# Reading an antibody Fv interface on an OB-fold protein, one variant at a time

The target is an OB-fold nucleic acid binding domain-containing protein from a Marinimicrobia bacterium; the sequence may be one domain of it. OB-folds are small, strand-rich domains that often bind nucleic acids. Every structure and outcome below was computed; nothing was measured at the bench.

Target sequence: MGAYGFFLHQKEETKFTDKPSLTISSKDLFWRFEVGEGNNIVGEIVSVSGMITDISDSSISLNNSVICWIEKNSFEKRLNKNDTISLRGRCLGFDKNQKKVQLDYIKILDS

Starting binder, an antibody Fv with heavy and light chains: VH: QVQLVQSGSELKKPGASVKVSCKASGYTYTIFYMNWVRQAPGQGLEWMGWIFTGAGVETYAQGFTGRFVFSLDTSVSTAYLQISSLKAEDTAVYYCARVNLRFKGNLDHIEYTDVWGQGTTVTVSS VL: DIQMTQSPSTLSASVGDRVTITCRASQSKYSSMAWYQQKPGKAPKLLIYKADTLQSGVPSRFSGSGSGTEFTLTISSLQPDDFATYYCQQHKGVLYTFGQGTKLEIK

This is the structural model for those sequences.
């Protein structure tokens, strides 16, 4: 979480500066849910790394394993298929039909 | 302009099932969360859970993990609450309510329930 | 996991009074408390989100404040239309919780 005065001057910002509960690859996050070990991750902030395998108007997919719900214009056009990225998001759970983990509240982590 | 219109009141016997519908209209995007909220006669609001319209994920509050099922039919913009094996204590008004999910830049979005359906009264009596 | 306790449970007041309703969360999470108004036989209506931001169309006599575990809703000069039940609401992750409600009655 951010600085002492941050809450007084930054009240319109979303507070995703908290340390993530978990730092993991997209494939390992998927595996956690496949083996029934994902329930304790639901609702938590996670840091996930992986390769972009699909981009749509409302989402990006990492390694065909994790769908990250975004607004397309919120990250501009610097995201490309096959880029390797890290991001932080809230874990929503596992979609049984798509067989993919769902995240929202996405912050792309660049360095 | 955004509206949630729910199905009409239901009178049921114990052991029956009910399916409440919640049709959404008047909005420009289809990705959001739909809350279901119960209010027993004379009682406060009780959050039952939500369903995400972007994918097949839903969350149920403790106490609602058994007989309560949320579902969607996106072809008609309608969310459903099904309650099976009805009990007298299921007598309540059931609301659907949209969680507004808007990005304000990277991670700049706020969750709040801005639109409510009119409620559906379910009465369970013998 | 978050438990919400509102106080008072019932409040009697006269038109023109300043009233304050308090909501206490069992855990600190965000400054993203929301407040709802519900009149008998009607669906709840959003008043305040982000603890202190008025929803469009809500009269300016309503205000919200607080952070951490304590939040307040204030009506600066009570009007006849304000007699209703008020609920606070917060979330932890994907789990939402309403306070038990405060009934505001005319004296």
């Amino acid at each position: 979480m951010g600085a002492y005065g941050f809450f007084l001057h930054q009240k319109e910002e979303t507070k995703f500066t908290d340390k993530p509960s978990l730092t993991i690859s997209s494939k390992d996050l998927f595996w956690r849910f496949e083996v029934g070990e994902g329930n304790n991750i639901v609702g938590e902030i996670v840091s996930v790394s992986g390769m972009i395998t699909d981009i749509s108007d409302s989402s990006i997919s990492l390694n065909n394993s994790v769908i990250c719900w975004i607004e397309k214009n919120s990250f501009e056009k610097r995201l490309n298929k096959n880029d390797t990225i890290s991001l932080r998001g809230r874990c929503l759970g596992f979609d049984k039909n798509q067989k993919k983990v769902q995240l929202d509240y996405i912050k792309i982590l660049d360095s | 302009q955004v509206q949630l219109v729910q199905s009409g009141s239901e009178l049921k016997k114990p052991g029956a099932s009910v399916k409440v519908s919640c049709k959404a209209s008047g909005y420009t995007y289809t990705i959001f969360y739909m809350n279901w909220v119960r209010q027993a006669p004379g009682q406060g609001l009780e959050w039952m859970g939500w369903i995400f319209t972007g994918a097949g994920v839903e969350t149920y509050a403790q106490g609602f993990t058994g007989r309560f099922v949320f579902s969607l039919d996106t072809s008609v913009s309608t969310a459903y609450l099904q309650i099976s094996s009805l009990k007298a204590e299921d007598t309540a008004v059931y609301y659907c309510a949209r969680v507004n999910l808007r990005f304000k830049g990277n991670l700049d979005h706020i969750e709040y329930t801005d639109v409510w359906g009119q409620g559906t009264t379910v009465t369970v009596s013998s | 996991d978050i438990q919400m306790t509102q106080s008072p449970s019932t409040l009697s007041a006269s038109v023109g009074d300043r009233v304050t309703i308090t909501c206490r969360a069992s855990q600190s999470k965000y400054s993203s408390m929301a407040w709802y108004q519900q009149k008998p036989g009607k669906a709840p209506k959003l008043l305040i989100y982000k603890a202190d931001t008025l929803q469009s169309g809500v009269p300016s006599r309503f205000s919200g404040s607080g952070s951490g575990t304590e939040f307040t809703l204030t009506i600066s000069s009570l009007q006849p239309d304000d007699f209703a039940t008020y609920y606070c609401q917060q979330h932890k992750g994907v789990l939402y919780t309403f306070g038990q409600g405060t009934k505001l009655e005319i004296k």

Residues are numbered sequentially along each chain, not by an antibody scheme.

In the starting model, the heavy chain did most of the work. In CDR-H1, heavy Tyr33 packed against target Leu92 and hydrogen-bonded to target Asp104. In CDR-H2, heavy Phe52 covered target Trp69 and Leu92, while heavy Ala55, Gly56 and Val57 ran along the target's Gly93 to Asp95 stretch. CDR-H3 reached target Ile70, Glu71, Tyr105 and Lys107, and its Glu111 formed a salt bridge with target Arg90, although target Asp104, another acid, was close by. The light chain added less: Asp52 paired with target Lys11, the backbone of Gly93 hydrogen-bonded to target Arg90, and Val94 packed on target Gly43 and Arg90.

Each variant below was built on the running best at that point.

## 1. Heavy A55N/F103I

Heavy Ala55, in CDR-H2, sat against target Asp95 and Gln102. Heavy Phe103, in CDR-H3, packed on target Ile70 and Glu71. One substitution put a larger, polar side chain at 55; the other swapped an aromatic ring for a branched aliphatic chain at 103.

Predicted effect on affinity, A55N/F103I: strongly detrimental. The starting design stayed the running best. The model gave no trustworthy placement for either new residue, so there were no new contacts to read. Asparagine's extra bulk at a tight spot and the loss of the ring at 103 are both plausible causes, and this variant can't separate them.

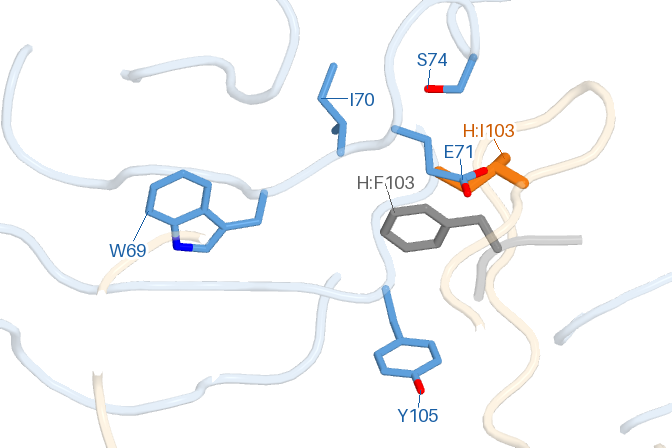
Heavy F103I, with the old side chain in gray, the new one in orange and target residues Trp69, Ile70, Glu71, Ser74 and Tyr105 in blue. Here and below, any dashes link polar atoms that lie close in one sampled model; the text goes by what most predictions agree on, which may be fewer bonds.

## 2. Heavy E111S and light G93H

Heavy Glu111, in CDR-H3, held the salt bridge with target Arg90 and also hydrogen-bonded to and packed on target Tyr105. Light Gly93, in CDR-L3, touched the same arginine through a backbone hydrogen bond. Serine replaced the first and histidine the second.

With E111S and G93H in place, the complex was predicted to form far less readily, and the starting design remained the running best. The interface could not be modelled with confidence. The likeliest chemical reason is charge: serine is neutral and cannot replace glutamate's salt bridge with Arg90. What the histidine contributed is unknown.

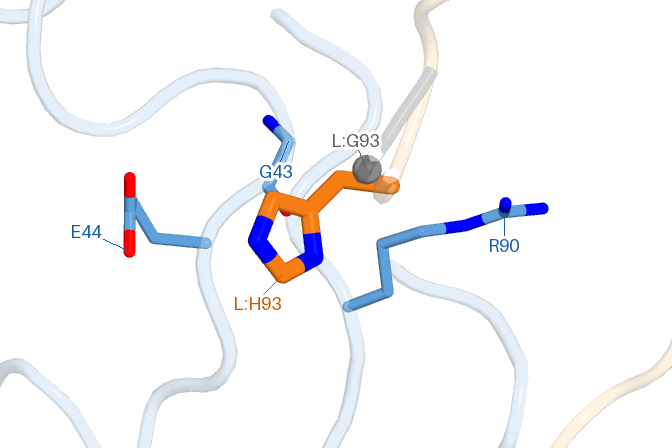
Light G93H, laid onto the earlier design's pose, with target residues Gly43, Glu44 and Arg90.

## 3. Heavy Y33K/H109Y

Heavy Tyr33, in CDR-H1, packed on target Leu92 and hydrogen-bonded to target Asp104. Heavy His109, in CDR-H3, packed on target Tyr105. Lysine went in at 33 and tyrosine at 109.

Once Y33K/H109Y went ahead, the earlier running best was predicted to be outperformed as a binder of the target. Both substitutions were carried forward. The pose shifted: heavy Tyr109 now packed on target Phe16 as well as Tyr105, and heavy Trp50 gained a contact with target Leu92. Lysine 33 ended up near target Arg90, a like charge that should not help by itself. The larger aromatic surface at 109 is the more natural explanation, though the pair was never split.

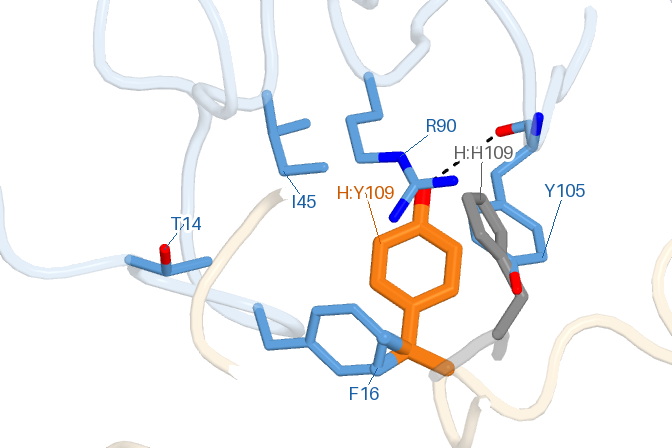
Heavy H109Y, with target residues Thr14, Phe16, Ile45, Arg90 and Tyr105.

## 4. Heavy F52A/D108E

Heavy Phe52, in CDR-H2, packed on target Trp69 and Leu92. Heavy Asp108, in CDR-H3, made only marginal contact with target Tyr105. The substitutions cut the phenylalanine back to alanine and lengthened the aspartate to glutamate, keeping its charge.

After F52A/D108E, the binder was predicted to show a large loss in affinity relative to the running best, which was kept. No reliable pose came out. Alanine is too small to cover the hydrophobic surface that phenylalanine did, which probably accounts for much of the loss; the change at 108 can't be excluded.

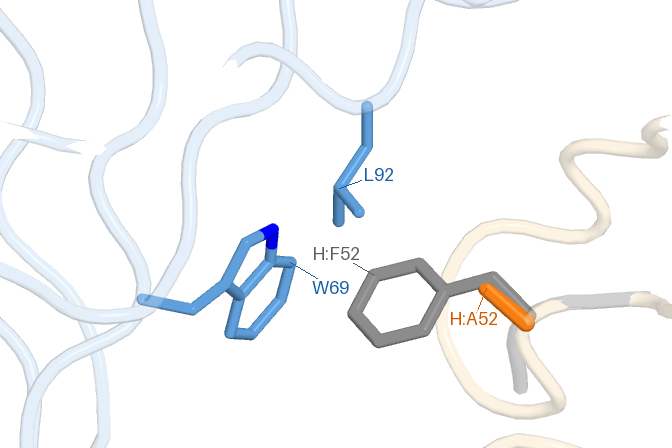
Heavy F52A, laid onto the earlier design's pose, with target residues Trp69 and Leu92.

## 5. Heavy I31P/G56N

Heavy Ile31, in CDR-H1, packed on target Trp69. Heavy Gly56, in CDR-H2, made a backbone hydrogen bond to target Asp95. Proline replaced the isoleucine and asparagine the glycine.

Predicted outcome of I31P/G56N: it stabilized the complex with the target. Both substitutions joined the running best. Proline still packed on Trp69, and residue 56 kept its backbone bond to Asp95. What changed was nearby: in a shifted pose, heavy Val57 reached target Leu92, and heavy Leu101 packed on target Asp104 and Tyr105. The gain may come from that resettling, but the contacts don't show which substitution drove it.

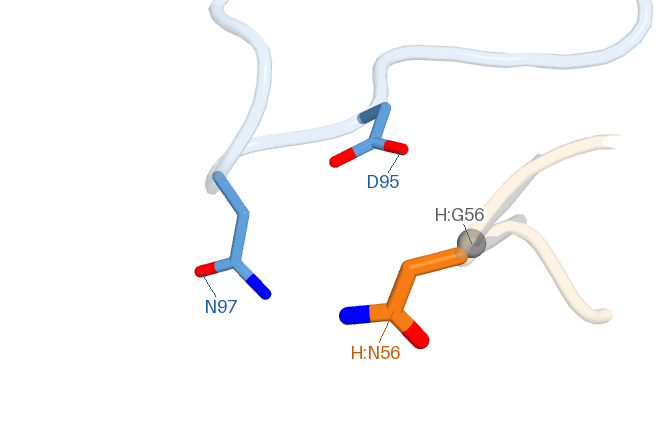
Heavy G56N, with target residues Asp95 and Asn97.

## 6. Heavy L107G/I110T

By now heavy Leu107, in CDR-H3, lay against target Lys107. Heavy Ile110, in the same loop, had no steady contact with the target. Glycine went in at 107 and threonine at 110.

Predicted effect on affinity, L107G/I110T: beneficial. Both were carried forward. Heavy Gly107 now made a backbone hydrogen bond to target Arg88, while Thr110 stayed without a steady contact. The pose moved again, costing heavy Val57 its contact with Leu92 but taking heavy Glu111 away from the like charge of target Asp104. Trading a greasy side chain beside a lysine for a polar backbone contact probably helped, with the role of I110T unresolved.

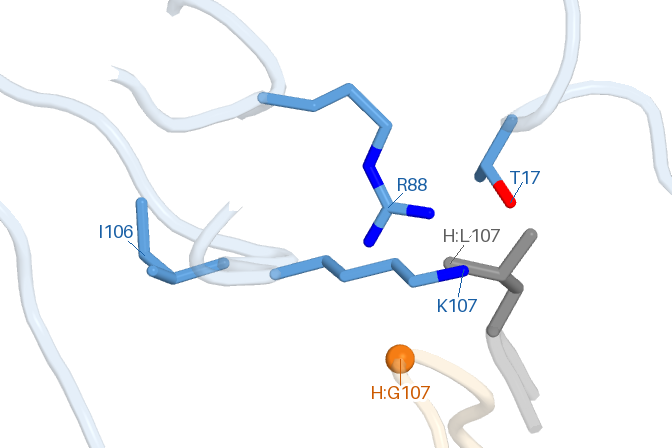
Heavy L107G, with target residues Thr17, Arg88, Ile106 and Lys107.

## 7. Heavy A55L/R102D

Heavy Ala55 still packed on target Asp95 and Gln102. Heavy Arg102, in CDR-H3, formed a salt bridge with target Glu71. The substitutions brought in a bulky leucine at 55 and reversed the charge at 102.

With A55L/R102D, the complex was predicted to form far less readily, so the running best did not change. The model did not settle on a credible interface. Aspartate cannot pair with Glu71, since both are acidic, and leucine is much larger than alanine and poorly matched to polar neighbors. Either could have done the damage.

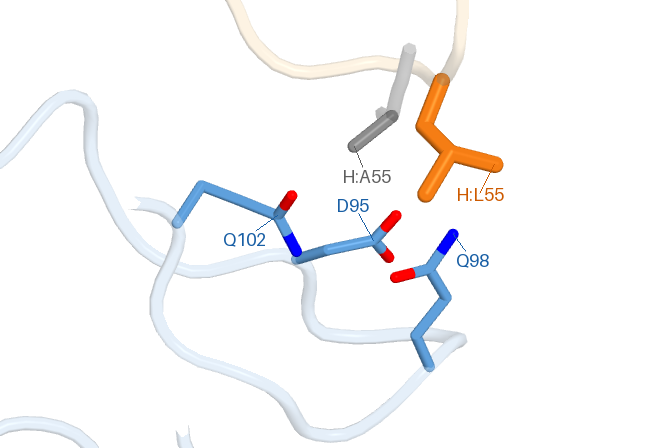
Heavy A55L, laid onto the earlier design's pose, with target residues Asp95, Gln98 and Gln102.

## 8. Heavy R102W/Y109F

Heavy Arg102 held its salt bridge with target Glu71. Heavy Tyr109 packed on target Tyr105 and Ile106, and its side chain hydrogen-bonded to the backbone of Ile106. Tryptophan replaced the arginine, and phenylalanine the tyrosine.

Had R102W/Y109F gone ahead, the running best would have been the better binder of the target by a wide margin, according to the prediction. It was kept. Trp102 found no steady partner on the target. Phe109 packed on target Phe16 and Tyr105 but lost the hydrogen bond, and heavy Phe103 let go of Glu71. Both substitutions removed a polar group that had been in use, which is the likely reason.

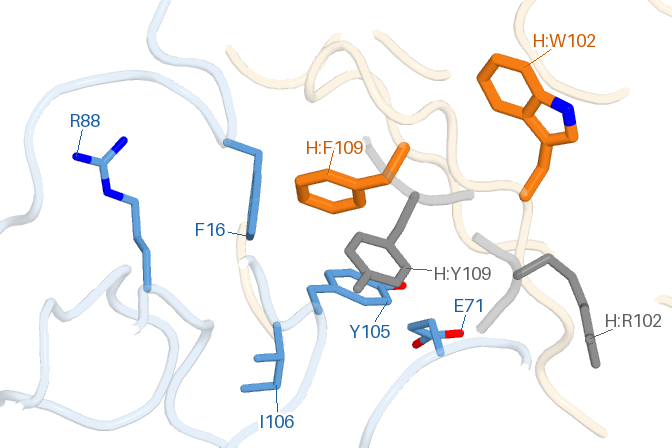
Heavy Y109F and R102W, with target residues Phe16, Glu71, Arg88, Tyr105 and Ile106.

## 9. Heavy N56S/Y109F

Heavy Asn56 made its backbone hydrogen bond to target Asp95. Heavy Tyr109 had the same packing and side-chain hydrogen bond as before. This variant paired serine at 56 with phenylalanine at 109.

After N56S/Y109F, the binder was predicted to show a large loss in affinity relative to the running best, which stood. Ser56 kept the backbone bond to Asp95. Phe109 still packed on target Tyr105, but its hydrogen bond to Ile106 was gone, and heavy Glu111 was again close to target Asp104. With the contact at 56 intact, the missing hydroxyl at 109 looks the likelier culprit, though this is not proof.

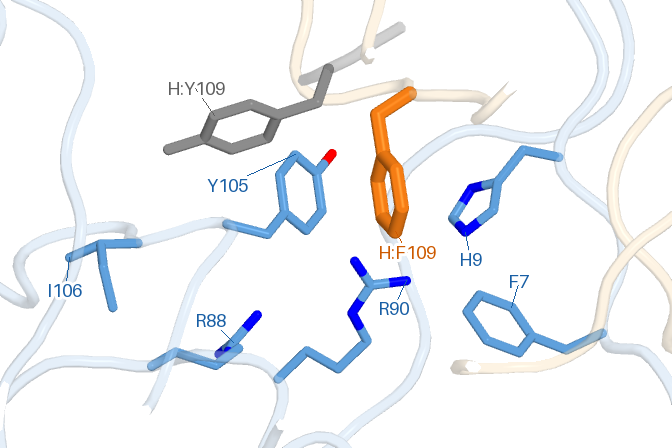
Heavy Y109F, with target residues Phe7, His9, Arg88, Arg90, Tyr105 and Ile106.

## 10. Heavy P31N/F103L

Heavy Pro31 packed on target Trp69. Heavy Phe103 packed on target Glu71 and Ser74 and made a backbone hydrogen bond to Glu71. Asparagine was placed at 31 and leucine at 103.

Predicted outcome of P31N/F103L: it strongly destabilized the complex with the target. The running best was retained. Asn31 still packed on Trp69, but Leu103 moved to target Tyr105 and lost its hold on Glu71 and Ser74. The backbone bond from heavy Gly107 to Arg88 disappeared too. Leucine lacks phenylalanine's flat aromatic ring, which may be why the loop resettled.

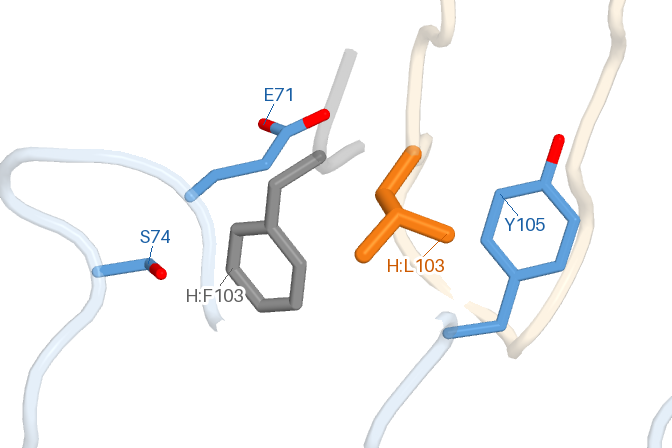
Heavy F103L, with target residues Glu71, Ser74 and Tyr105.

## 11. Heavy P31V/G107P

Heavy Pro31 again packed on target Trp69, and heavy Gly107 made its backbone hydrogen bond to target Arg88. Valine replaced the proline, and proline the glycine.

Predicted effect on affinity, P31V/G107P: strongly detrimental. Neither was kept. Val31 held on to Trp69. Pro107 packed on target Phe16, Arg90 and Tyr105, yet the bond to Arg88 was lost, along with heavy Phe103's contacts with Glu71 and Ser74. Proline is far more rigid than glycine, so it may have forced the loop into a poorer shape despite the added packing.

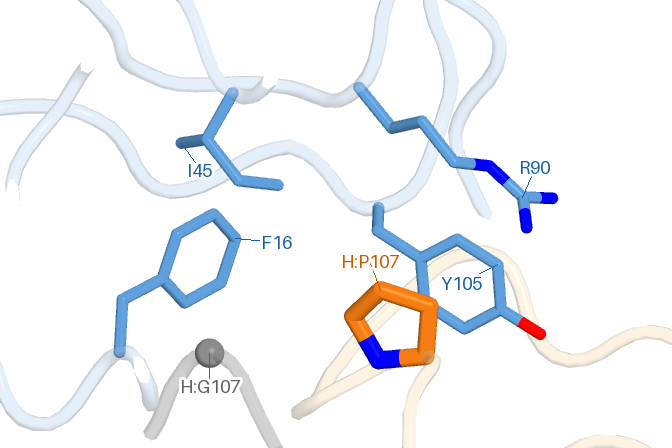
Heavy G107P, with the old binder laid onto the new pose and target residues Phe16, Ile45, Arg90 and Tyr105.

## 12. Heavy P31G/W50T

Heavy Pro31 packed on target Trp69, and heavy Trp50, in CDR-H2, packed on target Leu92. The substitutions were glycine at 31 and threonine at 50.

With P31G/W50T, the complex was predicted to form far less readily, and the running best held its place. Neither new residue kept a steady contact with the target. The backbone bond from heavy Asn56 to Asp95 was lost as well. Two hydrophobic side chains had been replaced by much smaller ones, so lost hydrophobic cover is the simplest reading.

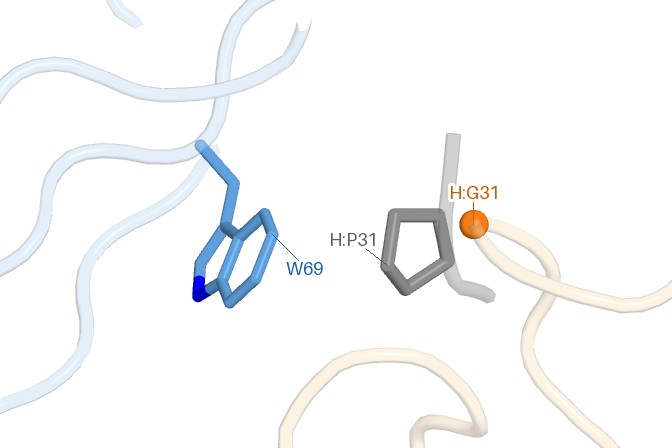
Heavy P31G, with target residue Trp69.

## 13. Heavy R102D/G107S

Heavy Arg102 formed its salt bridge with target Glu71, and heavy Gly107 its backbone hydrogen bond to target Arg88. Aspartate replaced the arginine and serine the glycine.

Had R102D/G107S gone ahead, the running best would still have been the better binder of the target, by a plain rather than a large predicted margin. It was kept. Asp102 had no steady contact. The side chain of Ser107 hydrogen-bonded to the backbone of target Lys19 instead, and heavy Lys33 now packed on target Leu92. These new contacts apparently did not make up for the lost charge pairing with Glu71.

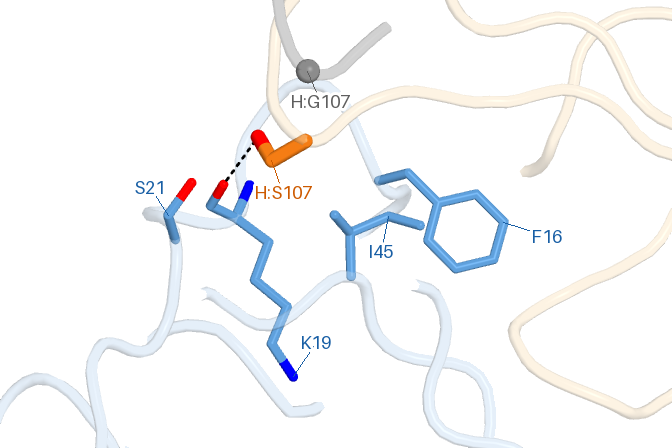
Heavy G107S, with the old binder laid onto the new pose and target residues Phe16, Lys19, Ser21 and Ile45.

## 14. Heavy Y29F/E111P

Heavy Tyr29, in CDR-H1, made only a glancing contact with target Ser58. Heavy Glu111 held the salt bridge with target Arg90. Phenylalanine replaced the tyrosine and proline the glutamate.

After Y29F/E111P, the binder was predicted to show a large loss in affinity relative to the running best, which was left unchanged. Phe29 had no steady contact, and Pro111 packed on target Tyr105 but could not pair with Arg90. Losing that charge pairing is the likely reason, given how little residue 29 had been doing.

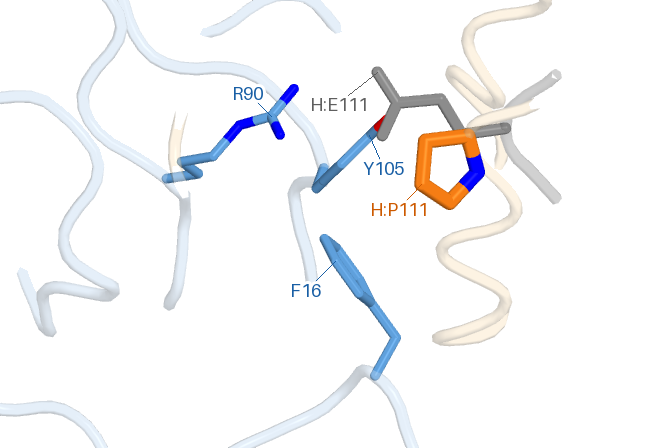
Heavy E111P, with target residues Phe16, Arg90 and Tyr105.

## The final design

The overall best carried heavy I31P, Y33K, G56N, L107G, H109Y and I110T, with the light chain unchanged. It was predicted to be far better than the starting design, with a confidently modelled interface.

Final binder: VH: QVQLVQSGSELKKPGASVKVSCKASGYTYTPFKMNWVRQAPGQGLEWMGWIFTGANVETYAQGFTGRFVFSLDTSVSTAYLQISSLKAEDTAVYYCARVNLRFKGNGDYTEYTDVWGQGTTVTVSS VL: DIQMTQSPSTLSASVGDRVTITCRASQSKYSSMAWYQQKPGKAPKLLIYKADTLQSGVPSRFSGSGSGTEFTLTISSLQPDDFATYYCQQHKGVLYTFGQGTKLEIK

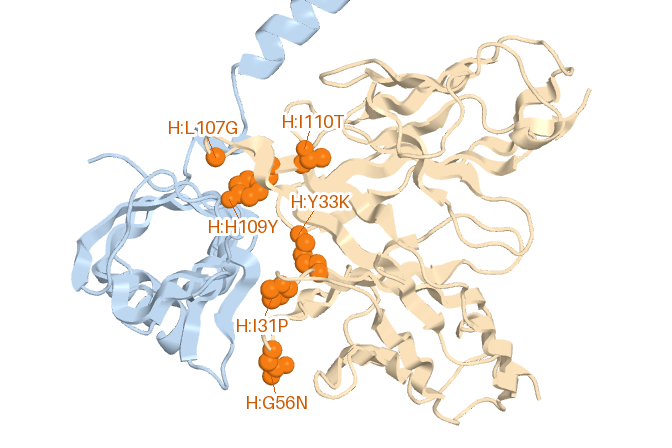
The whole final complex, with the target in pale blue, the binder in pale orange and the side chains that differ from the start as orange spheres.

## What this target wants from a binder

The predictions favor a heavy chain that covers the target's hydrophobic patch and answers the charges around it. Trp69 and Leu92 form the patch. Aromatic residues at heavy 50 and 52 suit it, and every variant that shrank one of them fared far worse, always with a second change present. At 31, proline, isoleucine, valine and asparagine all packed on Trp69, while glycine did not. Proline is in the best design, but its own share of the credit is unknown.

Charge comes next. Glutamate at heavy 111 pairs with Arg90, and neither serine nor proline replaced it successfully. Arginine at heavy 102 pairs with Glu71; aspartate and tryptophan both lost that partner, and an acid there is best avoided.

In CDR-H3, the predictions favor phenylalanine at 103 over isoleucine or leucine, and tyrosine at 109 over phenylalanine, which failed with two different partners. Glycine at 107 looks better than leucine, proline or serine. At 55, keep the side chain small: asparagine and leucine both came with large predicted losses. Position 56 is more forgiving in its contact, since glycine, asparagine and serine all kept the backbone bond to Asp95.

Some questions stay open. Lysine at 33 sits near Arg90, a like charge, and may be tolerated rather than useful. Threonine at 110 touches nothing steadily. The light chain's Gly93 and Val94 support Arg90, but only Gly93 was varied, and only alongside the loss of Glu111. Since substitutions always came in pairs, these preferences are best treated as well-grounded hypotheses to test one at a time.